A tyrosine on one strand of the target, endoribonuclease YbeY from Clostridia, sits at the heart of this site, with acidic strand residues, a helix and tyrosine-rich loops around it.

Target sequence: MIVIDSEYKLPLFEKVSQTAFEALELSGDCYVEVDFVSEGEIRALNKETRNVDKVTDVLSYPALYEIMPFTVSNYPYEYNSETKSVGLGSIVICEAVAKSQAEEYGHSEEREKAYLFLHGLLHLLGYDHIEDDDKKIMREKEEEILNRLGITRE

Starting minibinder, 64 residues: LMRYILRAQILELRKEVVENFPDDKKVLDEYGKLMELFMSSKGTEEDNKKIIEQIEKLIDAMNQ

Computed backbone of the complex, before any changes:
């Protein structure tokens, strides 16, 4: 299962993560850190960690390389003995951009945040290849998971 | 913000450790200490300082 580590209660993200876990046929116990930041903060992160001085909607900070197929015994140093799970990394969302994008796309802010979270989660799991074929596979997985949740595509 | 900057640095260090030092006990030990500090961190300035110092120890071990 994938547990969300956040100072916020995120019940929709919990549903998204569990649906993704099942859809991707993962096994073992994992956790993912989720945080929400301002436009200025995410711009600073993007510049410092990606050398891109721009505001963005979501950033992912993986703890692992090449995690598919996922096996907990392959990650002894990333295993958290307090949670008894492997840390996948962190997802950082800019709420202001999510709100603006939701308005532009004509769906709820909650739906947009869920999409950004799912997008970030797939990146942590290794679905972030640059080539066009990899992007299509990632979008197909995103659509499959959202459809299982009954989230309207727009 | 410092946590995510550190996570990005630690991921690059992990890649070097796994690829270049898979059987180096000293390097692996310093990496393990780094991960314990990072995963137990509450994000305070004191915690971040300890993590940065441990990054330096890991880098020193890899250079020997």

That tyrosine, Tyr61, meets Tyr4, Arg7 and Ala8 on the binder's first helix. The second helix lies against the target loop from Tyr77 to Asn80. Every structure and binding outcome here comes from computational prediction, not measurement. Each mutant is built from and compared with the current lead, initially the starting design.

The first mutant combines Tyr4→Pro, Leu11→Phe and Met39→Arg. Tyr4 hydrogen bonds to target Asp35 and touches Leu45, Tyr61, Ser90 and Val92; Leu11 covers target Pro62 to Leu64, and Met39 covers Glu78 to Asn80. The set is predicted to be neutral. Pro4 keeps only Leu45 and Tyr61, while Phe11 adds target Tyr65 and Arg39 bonds to the Tyr77 backbone. Gains may offset losses, but none of these substitutions is kept.

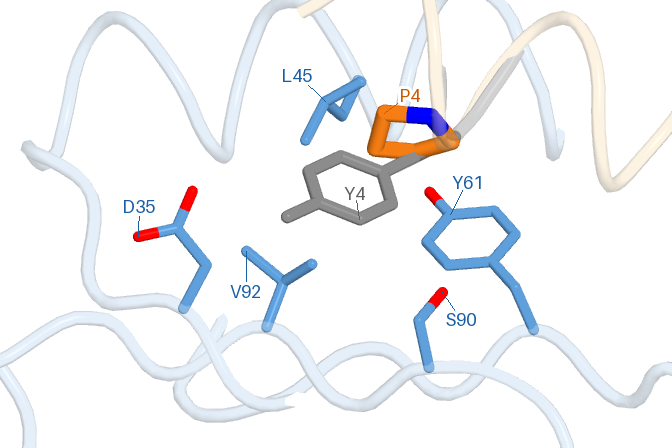
Tyr4→Pro near target Asp35, Leu45 and Tyr61, with the old side chain gray, the new one orange and target residues blue. Dashes in these pictures mark polar contacts in a single prediction; a bond that most other predictions lack is treated as absent in the text.

Arg14→His replaces a first-helix residue that forms a salt bridge with target Glu78. Predicted affinity is about the same, and the current lead stays. His14 only grazes the target, but binder Val18 and Glu19 now reach target Tyr65, perhaps making up for the lost ion pair.

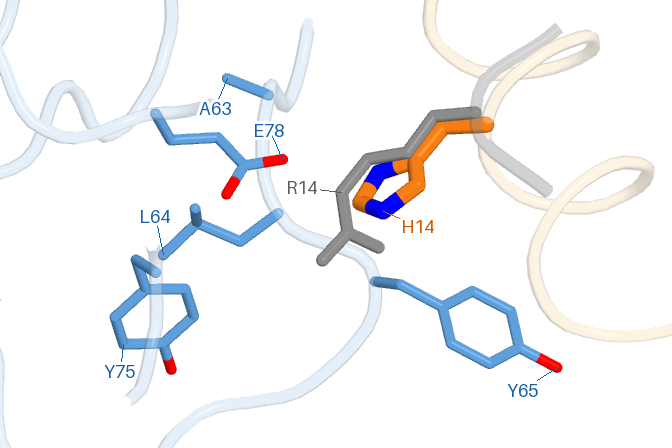
Arg14→His beside target Ala63, Tyr65 and Glu78.

Tyr4→Phe and Tyr31→Lys alter two binder tyrosines, the first hydrogen bonded to target Asp35, the second bonded to target Glu78 and resting on Tyr77. The pair is predicted to be strongly deleterious. No reliable bound arrangement emerges, so contacts cannot say which substitution matters more.

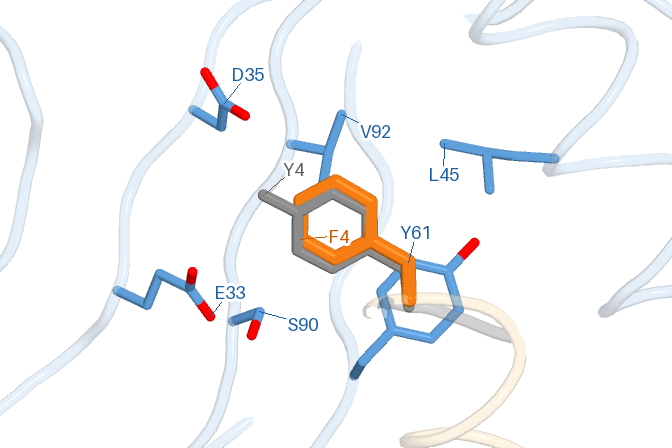
Tyr4→Phe among target Asp35, Tyr61 and Val92.

Tyr4→Phe next comes with Leu28→Thr and Tyr31→Asp. Tyr4 bonds to target Asp35, while both second-helix residues lean on target Tyr77. Predicted affinity is far lower. Phe4 retains its packing without the hydrogen bond, and neither Thr28 nor Asp31 holds the target steadily. The shorter side chains probably fall short of the loop, and target Glu78 may disfavor a nearby carboxylate.

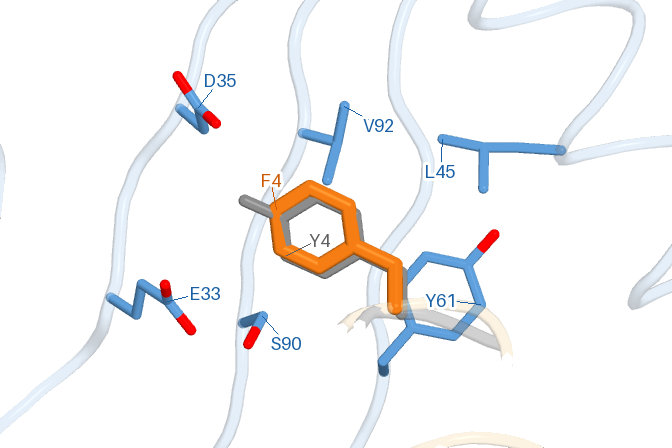
Tyr4→Phe with target Asp35, Leu45 and Ser90.

Leu1→Phe changes the binder's N-terminal residue, which touches Glu41 and Leu45 on the target helix. This substitution is predicted to be deleterious. The ring keeps Leu45 and trades Glu41 for Ala44. A rigid aromatic group may fit this edge less comfortably, though the contacts offer no clear explanation.

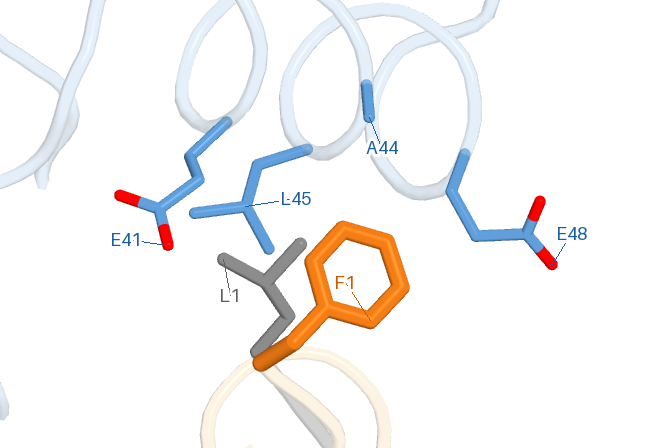
Leu1→Phe against target Glu41, Ala44 and Leu45.

Arg3→Glu and Glu12→Leu both lie in the first helix, where Arg3 pairs with target Glu33 and Glu12 has no lasting target partner. The mutant has much lower predicted affinity. Glu3 sits close to target Asp35, and Leu12 remains out of contact. Exchanging a salt bridge for charge repulsion is the likeliest cause, although the substitutions are not separated.

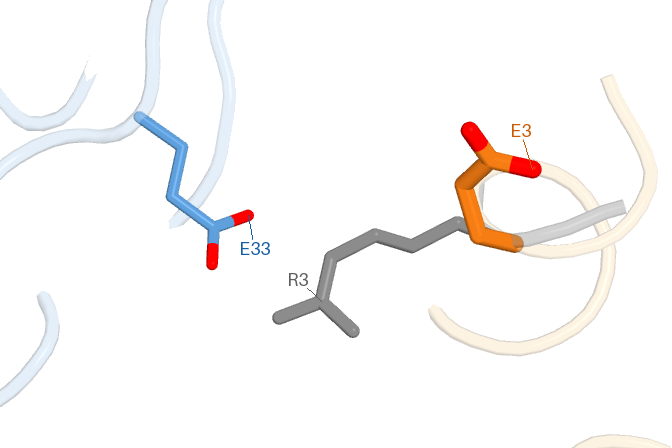
Arg3→Glu next to target Glu33.

Leu1→Thr is paired with Lys15→Glu; the leucine contacts target Glu41 and Leu45, and the lysine lies along target Tyr65. Together they are predicted to be beneficial, and this mutant becomes the current lead. Thr1 keeps Leu45, Glu15 keeps Tyr65, and binder Arg14 gains target Leu64. These small shifts do not reveal which substitution helps.

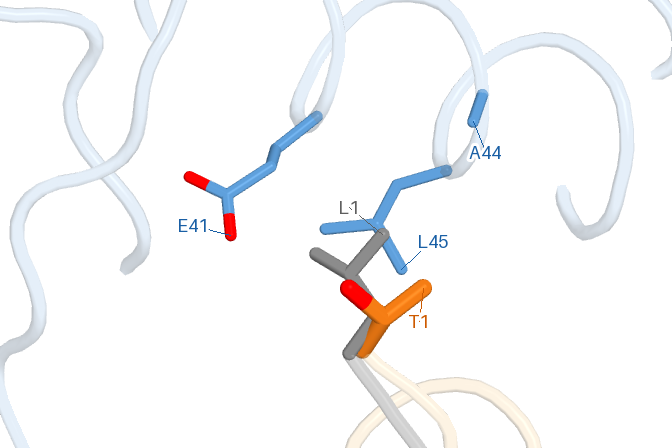
Leu1→Thr beside target Glu41, Ala44 and Leu45.

Arg7→Met, Leu11→Ile and Arg14→Leu run along one face of the first helix. Arg7 pairs with target Glu33 and bonds to Ser90, Leu11 now touches target Pro62, Leu64 and Tyr65, and Arg14 pairs with target Glu66 and Glu78. Predicted affinity drops sharply, and the binder cannot be placed with confidence. Stripping two cationic, hydrogen-bonding groups from beside an acidic surface is a plausible reason.

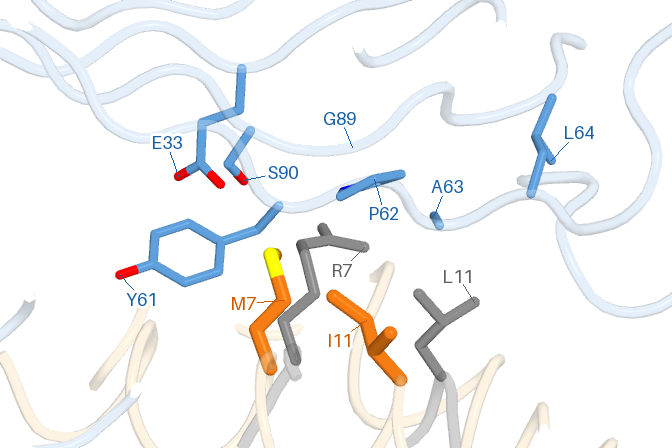
Arg7→Met and Leu11→Ile near target Glu33, Tyr61, Pro62 and Leu64.

On the second helix, Tyr31→Trp, Met35→Leu and Met39→Phe replace residues that together cover target Tyr77 to Asn80. The combination is predicted to be highly deleterious. All three still touch the loop, but Trp31 lacks the hydrogen bond to target Glu78 and Phe39 misses Tyr79. Bulkier or less flexible side chains may follow this surface poorly.

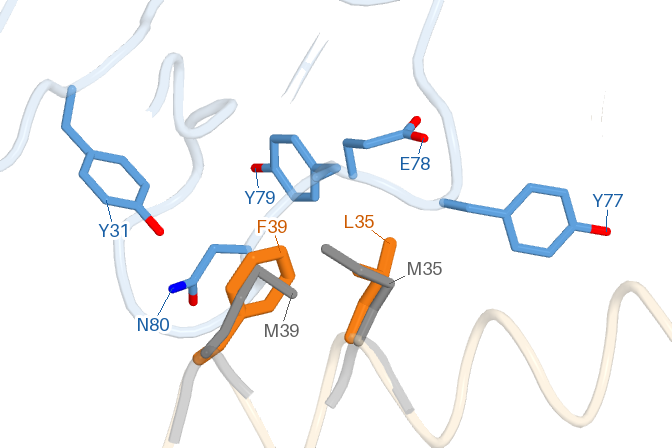
Met39→Phe and Met35→Leu along target Tyr77, Glu78, Tyr79 and Asn80.

Glu15→Asn removes the charge from a residue resting on target Tyr65. The change is predicted to be neutral, so Glu15 stays. Asn15 touches the same ring, suggesting that this contact does not need a negative charge.

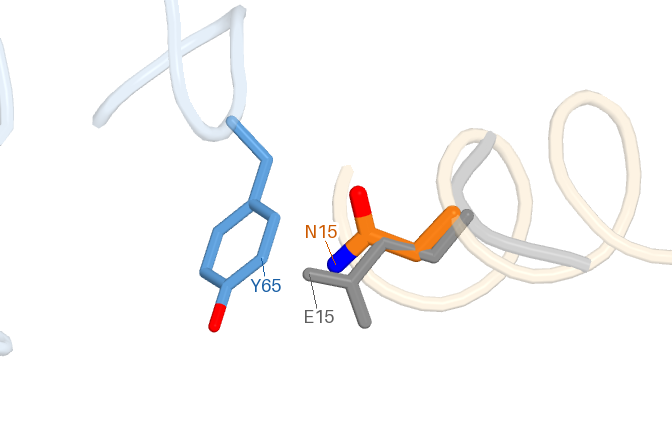
Glu15→Asn against target Tyr65.

Another mutant carries Tyr4→Phe, Arg7→Gln and Glu15→Lys, at positions whose target partners include Asp35, Glu33 and Tyr65, respectively. Its predicted affinity is lower. Phe4 loses the Asp35 hydrogen bond, and Lys15 stays on Tyr65. Gln7 gives up the salt bridge but bonds to target Ser90 and the Tyr61 backbone. Either lost polar interaction could contribute, as could the charge reversal.

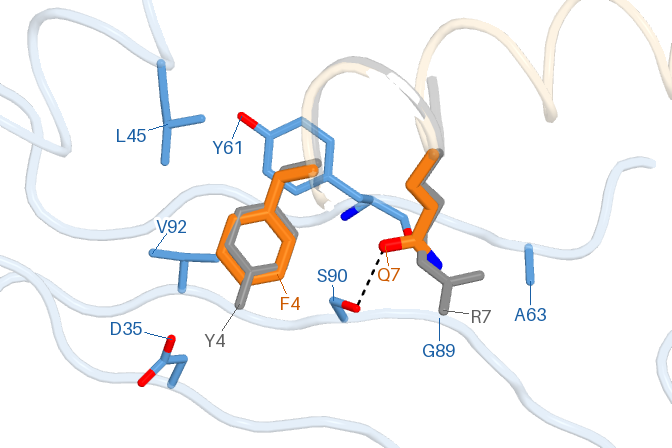
Tyr4→Phe and Arg7→Gln among target Asp35, Tyr61 and Ser90.

Tyr4→Phe alone deletes just the hydroxyl that bonds to target Asp35. This is predicted to be deleterious. The ring keeps all its neighbors, which points to the hydrogen bond as the cost and could account for the preceding result. It also suggests that the companions of Tyr4→Pro compensate for a loss in that earlier mutant.

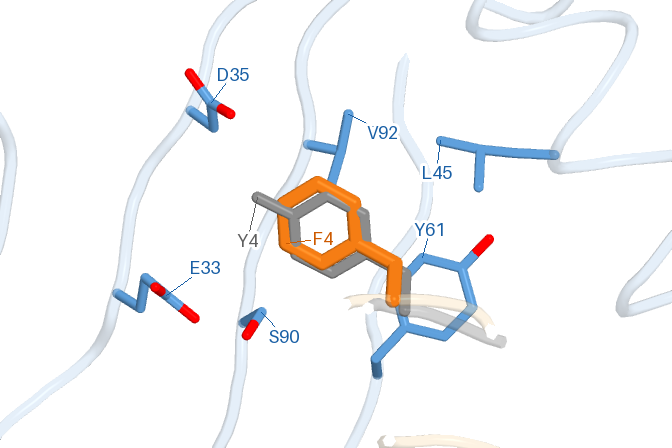
Tyr4→Phe surrounded by target Asp35, Leu45, Tyr61, Ser90 and Val92.

Arg7→Leu, Arg14→Tyr and Met39→Leu replace the arginines paired with target Glu33, Glu66 and Glu78, plus the methionine on target Glu78 to Asn80. Predicted affinity is much lower. With no trustworthy complex to inspect, the cause is uncertain, but both arginines again give way to uncharged, largely hydrophobic residues.

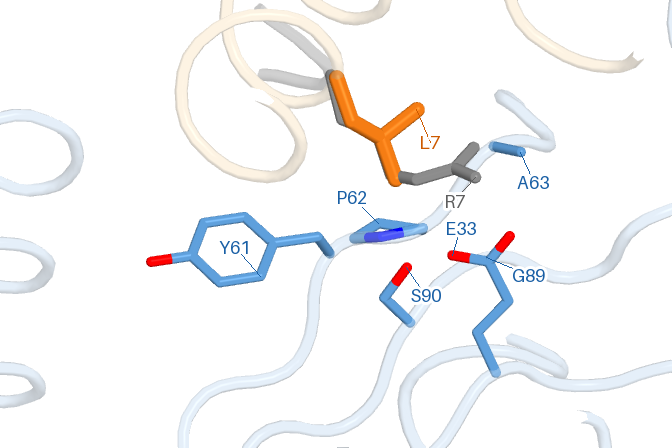
Arg7→Leu near target Glu33, Tyr61 and Ser90.

Arg7→Gln, Leu11→Phe and Arg14→Lys change the same salt-bridging arginines and the leucine on target Pro62, Leu64 and Tyr65. The trio is predicted to be beneficial and is carried into the current lead. Gln7 bonds to target Ser90 and the Tyr61 backbone, and Phe11 spans Pro62 to Tyr65. Lys14 preserves the Glu78 salt bridge and bonds to the target's Ala63 backbone. A closer fit to this loop may outweigh the lost interactions, among them binder Tyr31's hydrogen bond, though no single substitution can be credited.

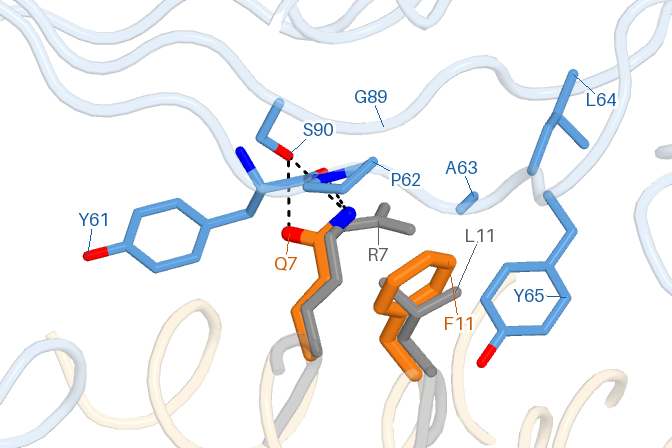
Arg7→Gln and Leu11→Phe with target Tyr61 to Tyr65 and Ser90.

Thr1→Met lengthens a side chain that touches only target Leu45. Predicted affinity is higher, and Met1 joins the current lead. It reaches target Ala44 as well, while Gln7 loses its bond to the Tyr61 backbone. Phenylalanine touches the same two helix residues in an earlier, unfavorable mutant, so methionine's advantage may lie in its flexibility.

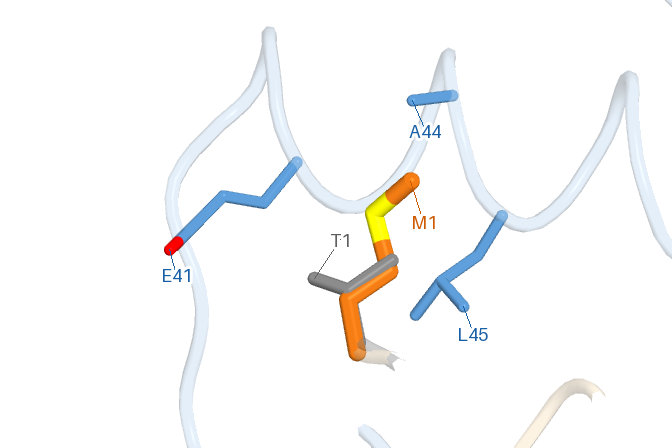
Thr1→Met against target Glu41, Ala44 and Leu45.

Phe11→Met and Tyr31→Leu remove two binder rings, one spread over target Pro62 to Tyr65 and the other on target Tyr77. The pair is predicted to be deleterious. Met11 misses Pro62 and binder Lys14 slips off Tyr65, while Leu31 still reaches Tyr77. Reduced aromatic packing at either position may be responsible.

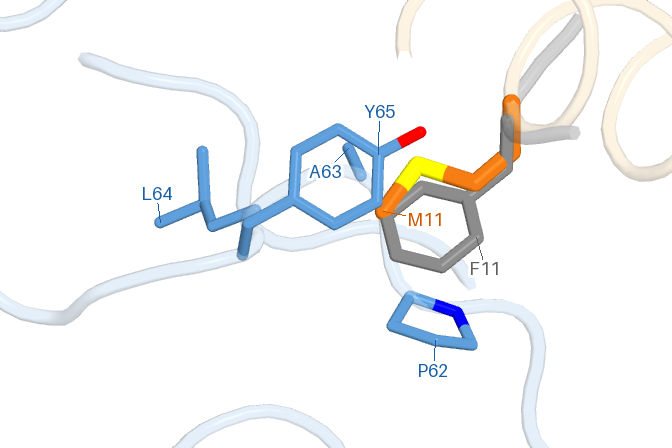
Phe11→Met over target Pro62, Ala63, Leu64 and Tyr65.

Met1→Phe, Tyr4→Val and Gln7→Gly alter the contact with target Ala44 and Leu45 and the side chains bonded to target Asp35 and Ser90. Predicted affinity falls steeply. Phe1 adds target Glu41, but Val4 touches only Leu45 and Tyr61, Gly7 has no stable contact, and binder Met39 leaves target Tyr79 and Asn80. Lost packing and hydrogen bonds across the strands probably dominate.

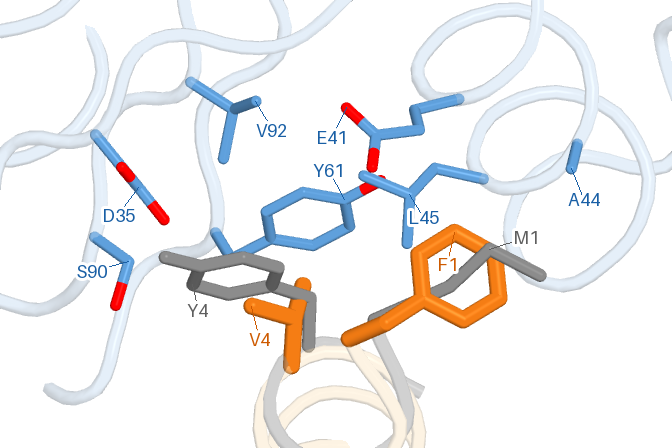
Tyr4→Val and Met1→Phe near target Asp35, Glu41, Leu45 and Tyr61.

The best design overall carries Leu1→Met, Arg7→Gln, Leu11→Phe, Arg14→Lys and Lys15→Glu. Its predicted affinity is far higher than that of the start, and its interface is modelled with confidence.

Final sequence: MMRYILQAQIFELKEEVVENFPDDKKVLDEYGKLMELFMSSKGTEEDNKKIIEQIEKLIDAMNQ

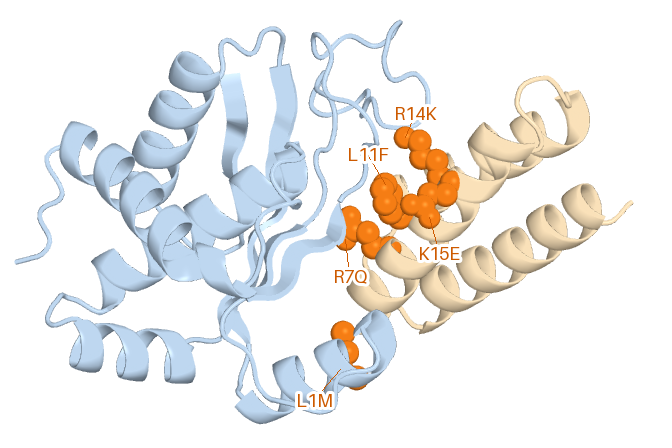
The final complex, with the target pale blue, the binder pale orange and side chains that differ from the start as orange spheres.

Against the target's strands, the predictions favor a binder with arginine at position 3 for Glu33, tyrosine at 4 to pack against Tyr61 and bond to Asp35, and a polar side chain such as glutamine at 7 for Ser90. Against the target's helix, they favor a flexible methionine at position 1. For its loops, the preferred combination is phenylalanine at 11 across Pro62 to Tyr65, lysine at 14 for Glu78, and the binder's original Tyr31, Met35 and Met39 along Tyr77 to Asn80. Histidine is tolerated at 14, and asparagine at 15.

The predictions disfavor phenylalanine at binder positions 1 and 4. On the evidence of combined substitutions only, they also argue against an acid at 3, hydrophobic residues at both 7 and 14, shrinking 4 and 7 together, and replacing the second helix's loop contacts with either short polar or bulkier side chains.